Engineer: The target is a Micrococcales transferase, possibly a single domain of it: MVRKAGRVEFEDDSGRVVRYDRHPNGGGLVSPRAVVDPDASIAPTAYVEEGAHVGRRTTVGEGSWVDQGVSVGVGVRVGGNVHLGPGTWVGDHARIGSRAKVGAGVVVEPGAHVGPDTLVPDGALVTGGRDARTAGRRDAA

The starting binder is a nanobody: QLQLVESGGGLVQAGGSLRLSCTASGSTLSMGWFRQGPGKEREFVAVITVGSGSTYYVDSVKGRFTISRDNAKNTLYLQMNSLKSEDTAVYYCAAIYDGPSETIYWGKGTRVTVSS

Folding the sequences together gives this model.
Amino acid sequence: MVRKAGRVEFEDDSGRVVRYDRHPNGGGLVSPRAVVDPDASIAPTAYVEEGAHVGRRTTVGEGSWVDQGVSVGVGVRVGGNVHLGPGTWVGDHARIGSRAKVGAGVVVEPGAHVGPDTLVPDGALVTGGRDARTAGRRDAA
Amino acid sequence: QLQLVESGGGLVQAGGSLRLSCTASGSTLSMGWFRQGPGKEREFVAVITVGSGSTYYVDSVKGRFTISRDNAKNTLYLQMNSLKSEDTAVYYCAAIYDGPSETIYWGKGTRVTVSS
Repeated sequence: MVRKAGRVEFEDDSGRVVRYDRHPNGGGLVSPRAVVDPDASIAPTAYVEEGAHVGRRTTVGEGSWVDQGVSVGVGVRVGGNVHLGPGTWVGDHARIGSRAKVGAGVVVEPGAHVGPDTLVPDGALVTGGRDARTAGRRDAA
Repeated sequence: QLQLVESGGGLVQAGGSLRLSCTASGSTLSMGWFRQGPGKEREFVAVITVGSGSTYYVDSVKGRFTISRDNAKNTLYLQMNSLKSEDTAVYYCAAIYDGPSETIYWGKGTRVTVSS
């Protein structure tokens, strides 16, 4: 249980402080400016950047990186060594396979699957299937 | 349920400015703007998170567009400056609902036409 702020902050002349807290479920590194549901599981070597949101019952696997401003919904499964690029939205119950590299500003619709080892280009819309490889060649959804 | 109502679209000369607004009927976790140009697929423009206020932009609009939000009014804005003909599109407000499920909702869109 996190009783109150146990974080260490370094104040410099610019006022910028950069730190992470250990998330109670899984021990992953979470920015104090991120919002991660206590029931979300963040693996110890995963990290969640400022502005990100991770909904309840979502799992984020080892080595994965939830970048700035990413929103991950409820019950999402994020594999290991995944990068979710800045500002990406991942809908409820989506599945992101291990080693996927998801670009910035992507929308993964609820229930959609991004396969393992897949590159999803910036701005893509991933609908109810594994169309991410096709979207990388053009702006097809 | 979440309803999104956009306004502010119109016809403007290249180099001009417009401000789009989008009012949400309920609590949101994140809000953003997307657009669909003639003969093109819908593309990301900008997003803002409600909690931290962090913003992210597609490269083609960086330095010209500013996304912002008035939390008290549940209203999202897009200030569009130095408009180019390539910015001609239907602009859609989208949001992640802050409810039992985090459903993505889309507005009906507002048309922006940039004439040269």

Where do they meet?

Analyst: On loops around target W89. Numbered sequentially along the chain, binder S30, F34, V47, A94, I96 and I104 surround that tryptophan, with S30 hydrogen-bonding to it. Other contacts reach target H53, G69, P86 and D92. All structures, and every gain, loss or lack of change, are computed rather than measured.

Engineer: What do the binder mutations G32F and S52P do?

Analyst: Predicted binding is about unchanged, so the parent sequence stays. Position 32 trades a faint contact with target W89 for faint ones with S71 and G87, and position 52 stops grazing target R33 and G51. The binder shifts, and its S30 and F34 lose W89, so the added ring seems to rearrange the interface without improving it.

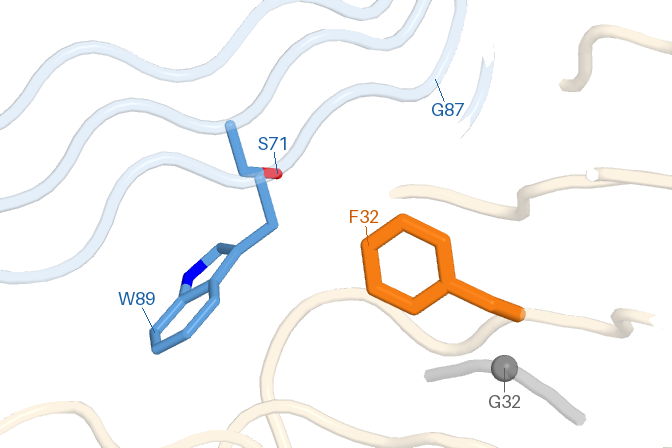
G32F near target S71, G87 and W89, with the old side chain gray, the new one orange and target residues blue. Only one of the repeated predictions is pictured each time, with dashes for its possible hydrogen bonds; some don't hold up in repeat predictions, and the text doesn't count them.

Engineer: And L29Q with E102R?

Analyst: It scores level with the parent sequence and is dropped. Q29 keeps target H53 and adds a hydrogen bond to S71, while R102 removes a negative charge beside target D92. Binder V47 and Y56 lose target G87 and G69 respectively, perhaps offsetting those changes.

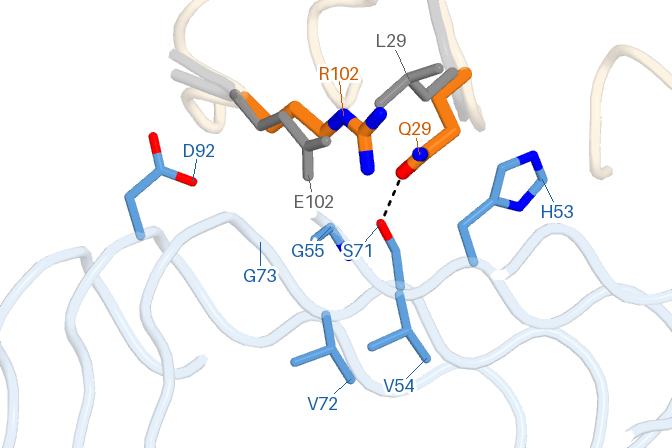
L29Q and E102R with target H53, S71, G73 and D92.

Engineer: What about A95Y with I104S?

Analyst: Predicted binding is greatly reduced. Binder I104 rested against target W89, which A95 only brushed, and the variant cannot be placed reliably. Lost hydrophobic cover or added bulk could be responsible.

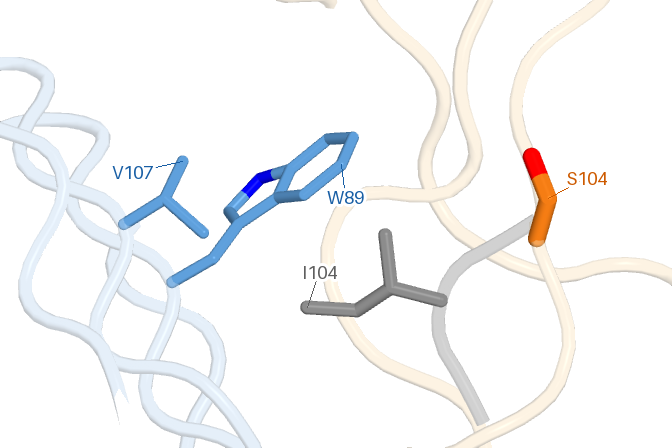
I104S overlaid on the earlier pose, with target W89 and V107.

Engineer: S54N with A94S?

Analyst: The pair scores below the parent sequence. Binder S54 lay at the fringe of target E50 and G51, and A94 against W89. A hydroxyl may suit that ring less than alanine's methyl does, but the new pose is uncertain and either mutation could matter.

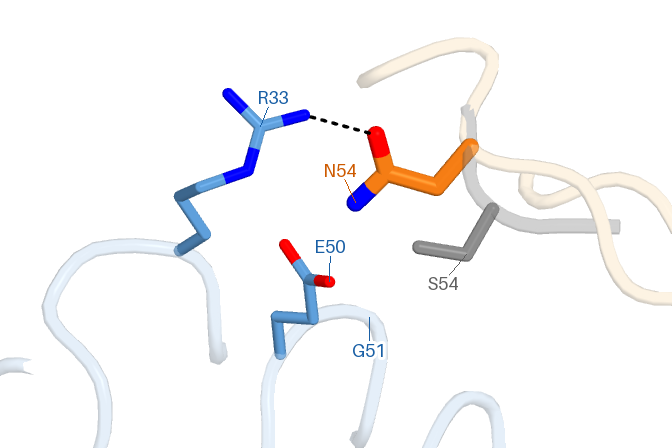
S54N with target R33, E50 and G51.

Engineer: And A94Y alone?

Analyst: It is predicted to bind more weakly. No dependable pose emerges, but tyrosine is plausibly too large for the space alanine fills against target W89.

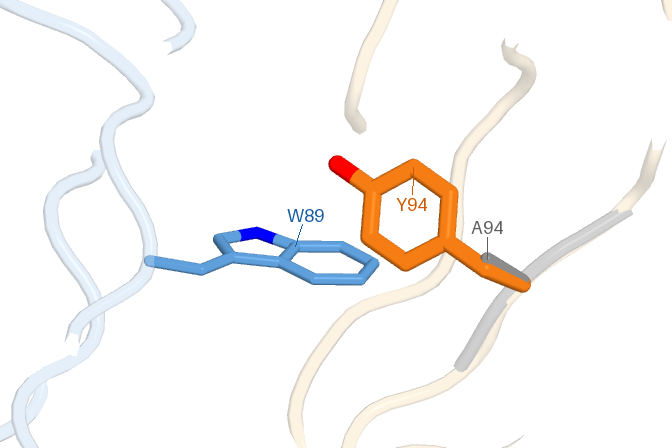
A94Y overlaid on the earlier pose, with target W89.

Engineer: How does S52I with T103N fare?

Analyst: Predicted binding is improved, and this becomes the parent sequence. Where serine skimmed target R33 and G51, I52 lies against both and E50. Even charged side chains have carbon stems that isoleucine can cover. N103, like the threonine, hardly reaches target D92, and binder Y56 loses its hydrogen bond to the target G69 backbone. The contacts point to I52, though this step does not isolate it.

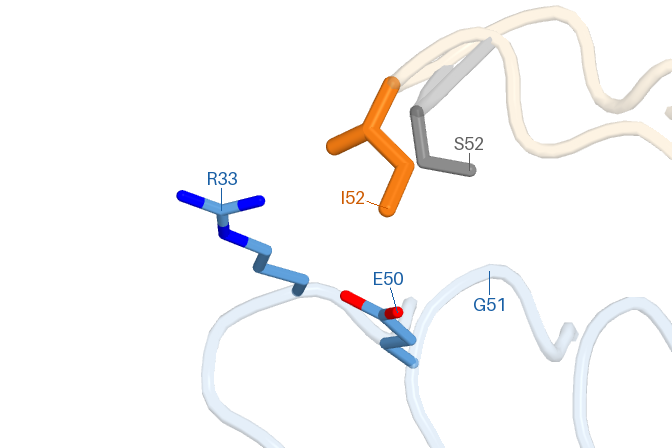
S52I with target R33, E50 and G51.

Engineer: What does E102D do?

Analyst: It scores below the parent sequence. Glutamate hydrogen-bonded to target H53, touched G73 and V74, and made a backbone hydrogen bond with D92. Aspartate, one carbon shorter, holds no lasting contact, and binder L29 and V47 lose target H53 and G87 respectively. It may retain an unfavorable charge without the reach that compensated for it.

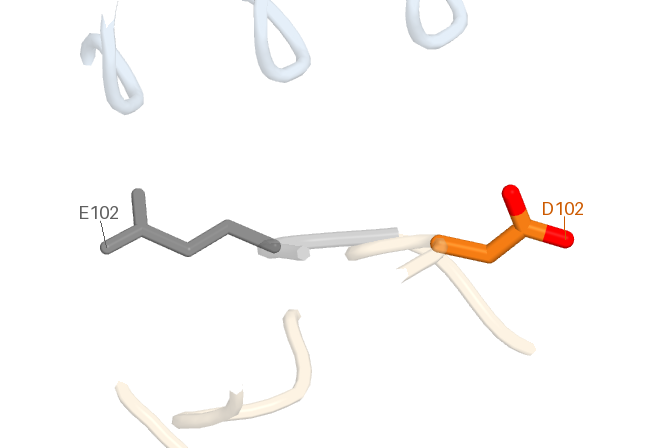
E102D with the old binder overlaid on the new pose and no target residue close enough to draw.

Engineer: T49H with A94R?

Analyst: That variant is predicted to bind far more weakly. Binder T49 sat against target G51 and G69, and A94 against W89. Both replacements are larger and may crowd these close approaches, though there is no trustworthy pose to confirm it.

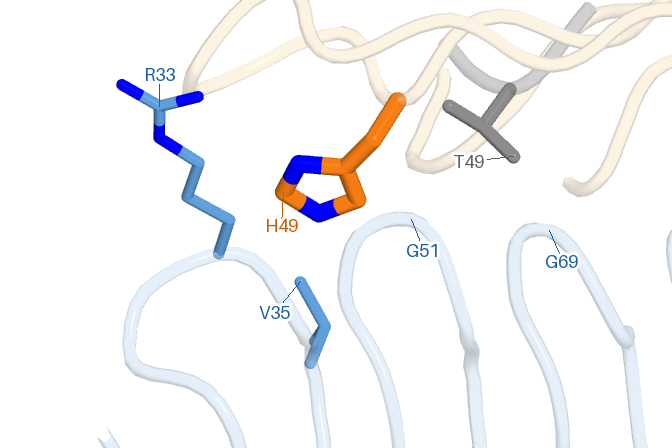
T49H with target R33, V35, G51 and G69.

Engineer: What about I96Y with I104L?

Analyst: Predicted binding hardly moves, so neither is kept. Both positions still touch target W89. Y96 adds target S71 and hydrogen bonds to the G73 and V90 backbones, L104 adds target V107 and E109, and binder N103 bonds to D92. However, binder E102 loses its hydrogen bonds and V47 loses target G87, so the changes may cancel.

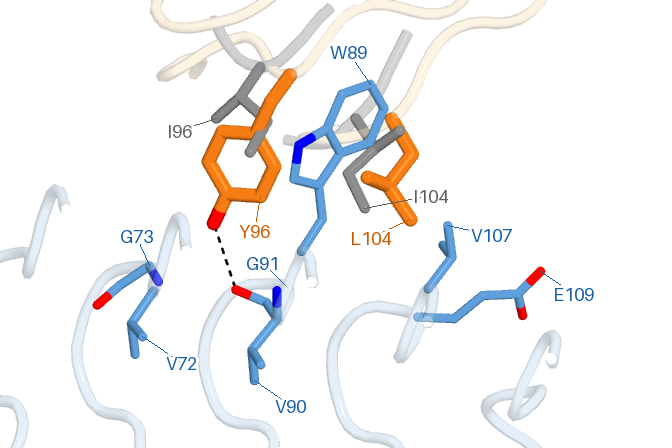
I96Y and I104L with target G73, W89, V90, V107 and E109.

Engineer: And S54R?

Analyst: It scores far below the parent sequence. Serine only grazed target G51, whereas arginine lies against E50 and forms a salt bridge with it. These contacts look favorable and do not explain the result.

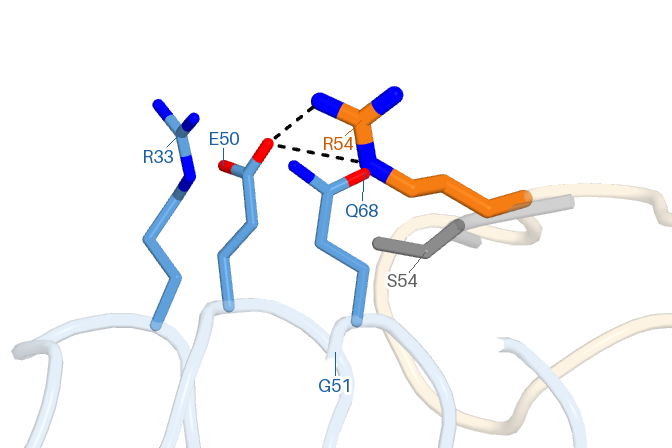
S54R with target R33, E50, G51 and Q68.

Engineer: What happens with Y56V?

Analyst: The variant is predicted to bind more tightly and becomes the parent sequence. Tyrosine touched target P86 and A104, while valine touches P86 and G87. A compact side chain may fit this proline-glycine stretch better than a large ring.

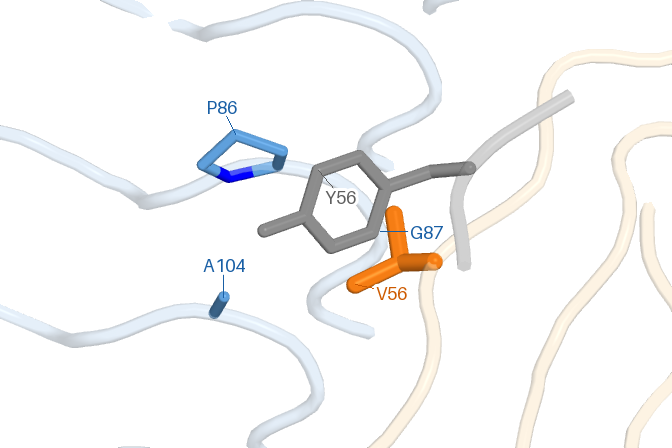
Y56V with target P86, G87 and A104.

Engineer: V56Y with I96P?

Analyst: Predicted binding is sharply reduced. Y56 keeps target P86 and exchanges G87 for a hydrogen bond to Q68. P96 still touches target W89, but binder P100 and E102 lose their backbone hydrogen bonds with target R56 and D92. The reversal undoes the previous step, and proline may also distort the binder loop that follows it.

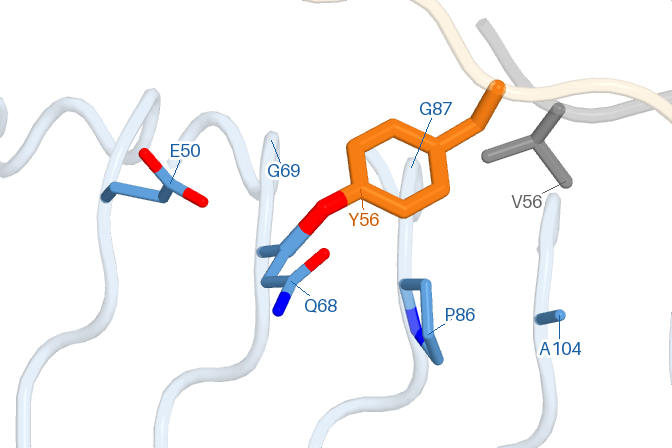
V56Y with target Q68, P86 and G87.

Engineer: How about E102N?

Analyst: Predicted binding is essentially unchanged, and the parent sequence keeps E102. Asparagine gives up target H53, G73 and V74 but retains the backbone hydrogen bond with D92. It is about as short as aspartate, so length alone cannot explain E102D. Shedding the negative charge near D92 may make up for the lost contacts.

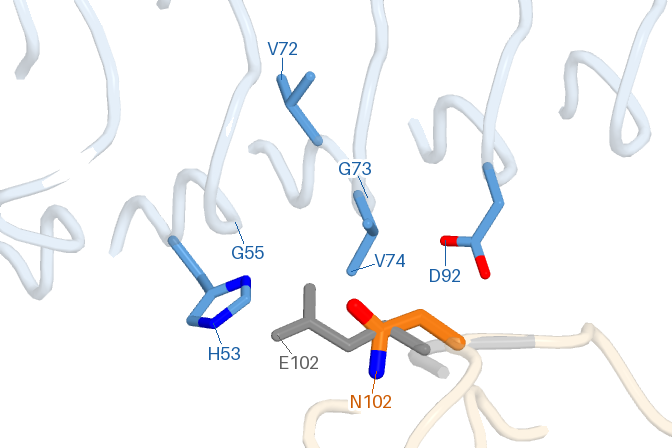
E102N with target H53, G73, V74 and D92.

Engineer: I96M with I104N?

Analyst: This pair is predicted to bind more weakly. Both positions still meet target W89, M96 adds S71, and binder N103 settles against target D92, but binder E102 loses H53. Polar asparagine may cover the tryptophan poorly, which would fit the step containing I104S, though neither mutation appears alone.

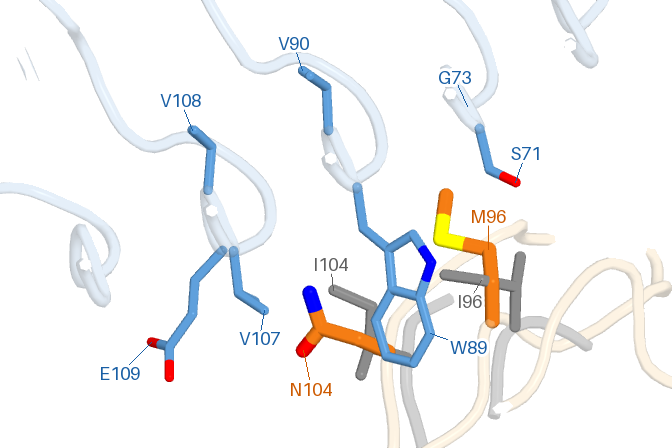
I96M and I104N with target S71, W89 and V107.

Engineer: And V56S with I96F?

Analyst: It scores above the parent sequence, and both mutations are kept. S56 retains target P86 but not G87. F96 extends from target W89 to S71, V90 and G91, as a broad, flat ring can. The pose moves, and binder N103 meets target G91 and hydrogen-bonds to the side chain and backbone of D92. Binder P100 and E102 let go of target R56 and H53 respectively. The wider packing may help, but the credit belongs to the pair.

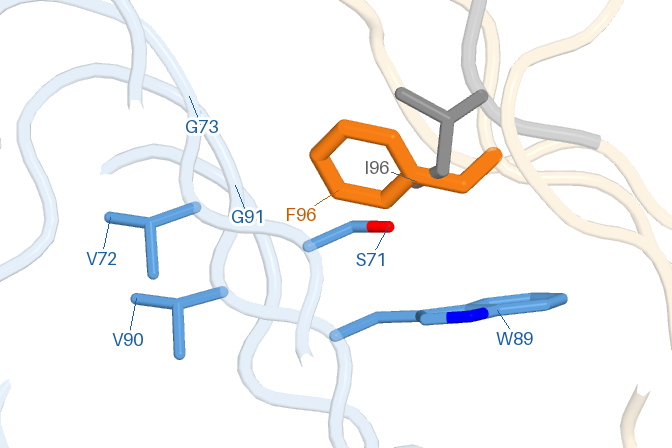
I96F with target S71, W89, V90 and G91.

Engineer: Which design is best overall?

Analyst: The one carrying S52I, Y56S, I96F and T103N. It is predicted to bind far more tightly than the start, with a confidently modelled interface: QLQLVESGGGLVQAGGSLRLSCTASGSTLSMGWFRQGPGKEREFVAVITVGIGSTSYVDSVKGRFTISRDNAKNTLYLQMNSLKSEDTAVYYCAAFYDGPSENIYWGKGTRVTVSS

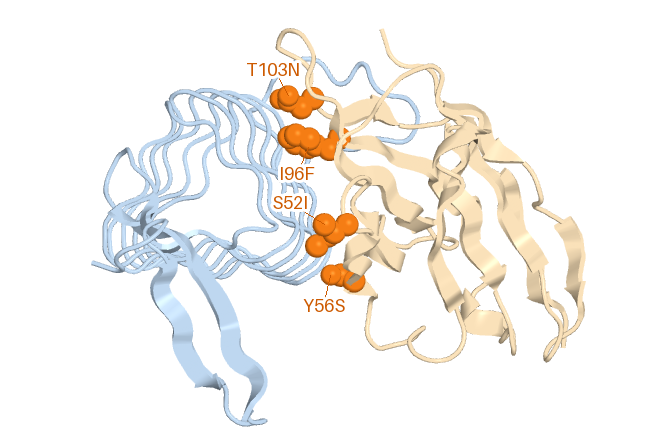
The final complex, with the target pale blue, the binder pale orange and side chains that differ from the start as orange spheres.

Engineer: What does this target want from a binder?

Analyst: The predictions favor a mostly hydrophobic enclosure for target W89, made of binder F34, V47, a small A94, F96 and an aliphatic residue at 104, plus a hydrogen bond from S30. Around it, they favor a compact residue at binder 56 against target P86, hydrophobic I52 against target R33, E50 and G51, and a neutral hydrogen-bonding N103 beside target D92. Among the gains, only shrinking position 56 to valine is shown in isolation.

They disfavor tyrosine at binder 94, arginine at 54 and aspartate at 102. Paired mutations also caution against bulk at 49 or 95, proline at 96 and polar residues at 104. An extra hydrogen bond or salt bridge is no assurance of tighter predicted binding.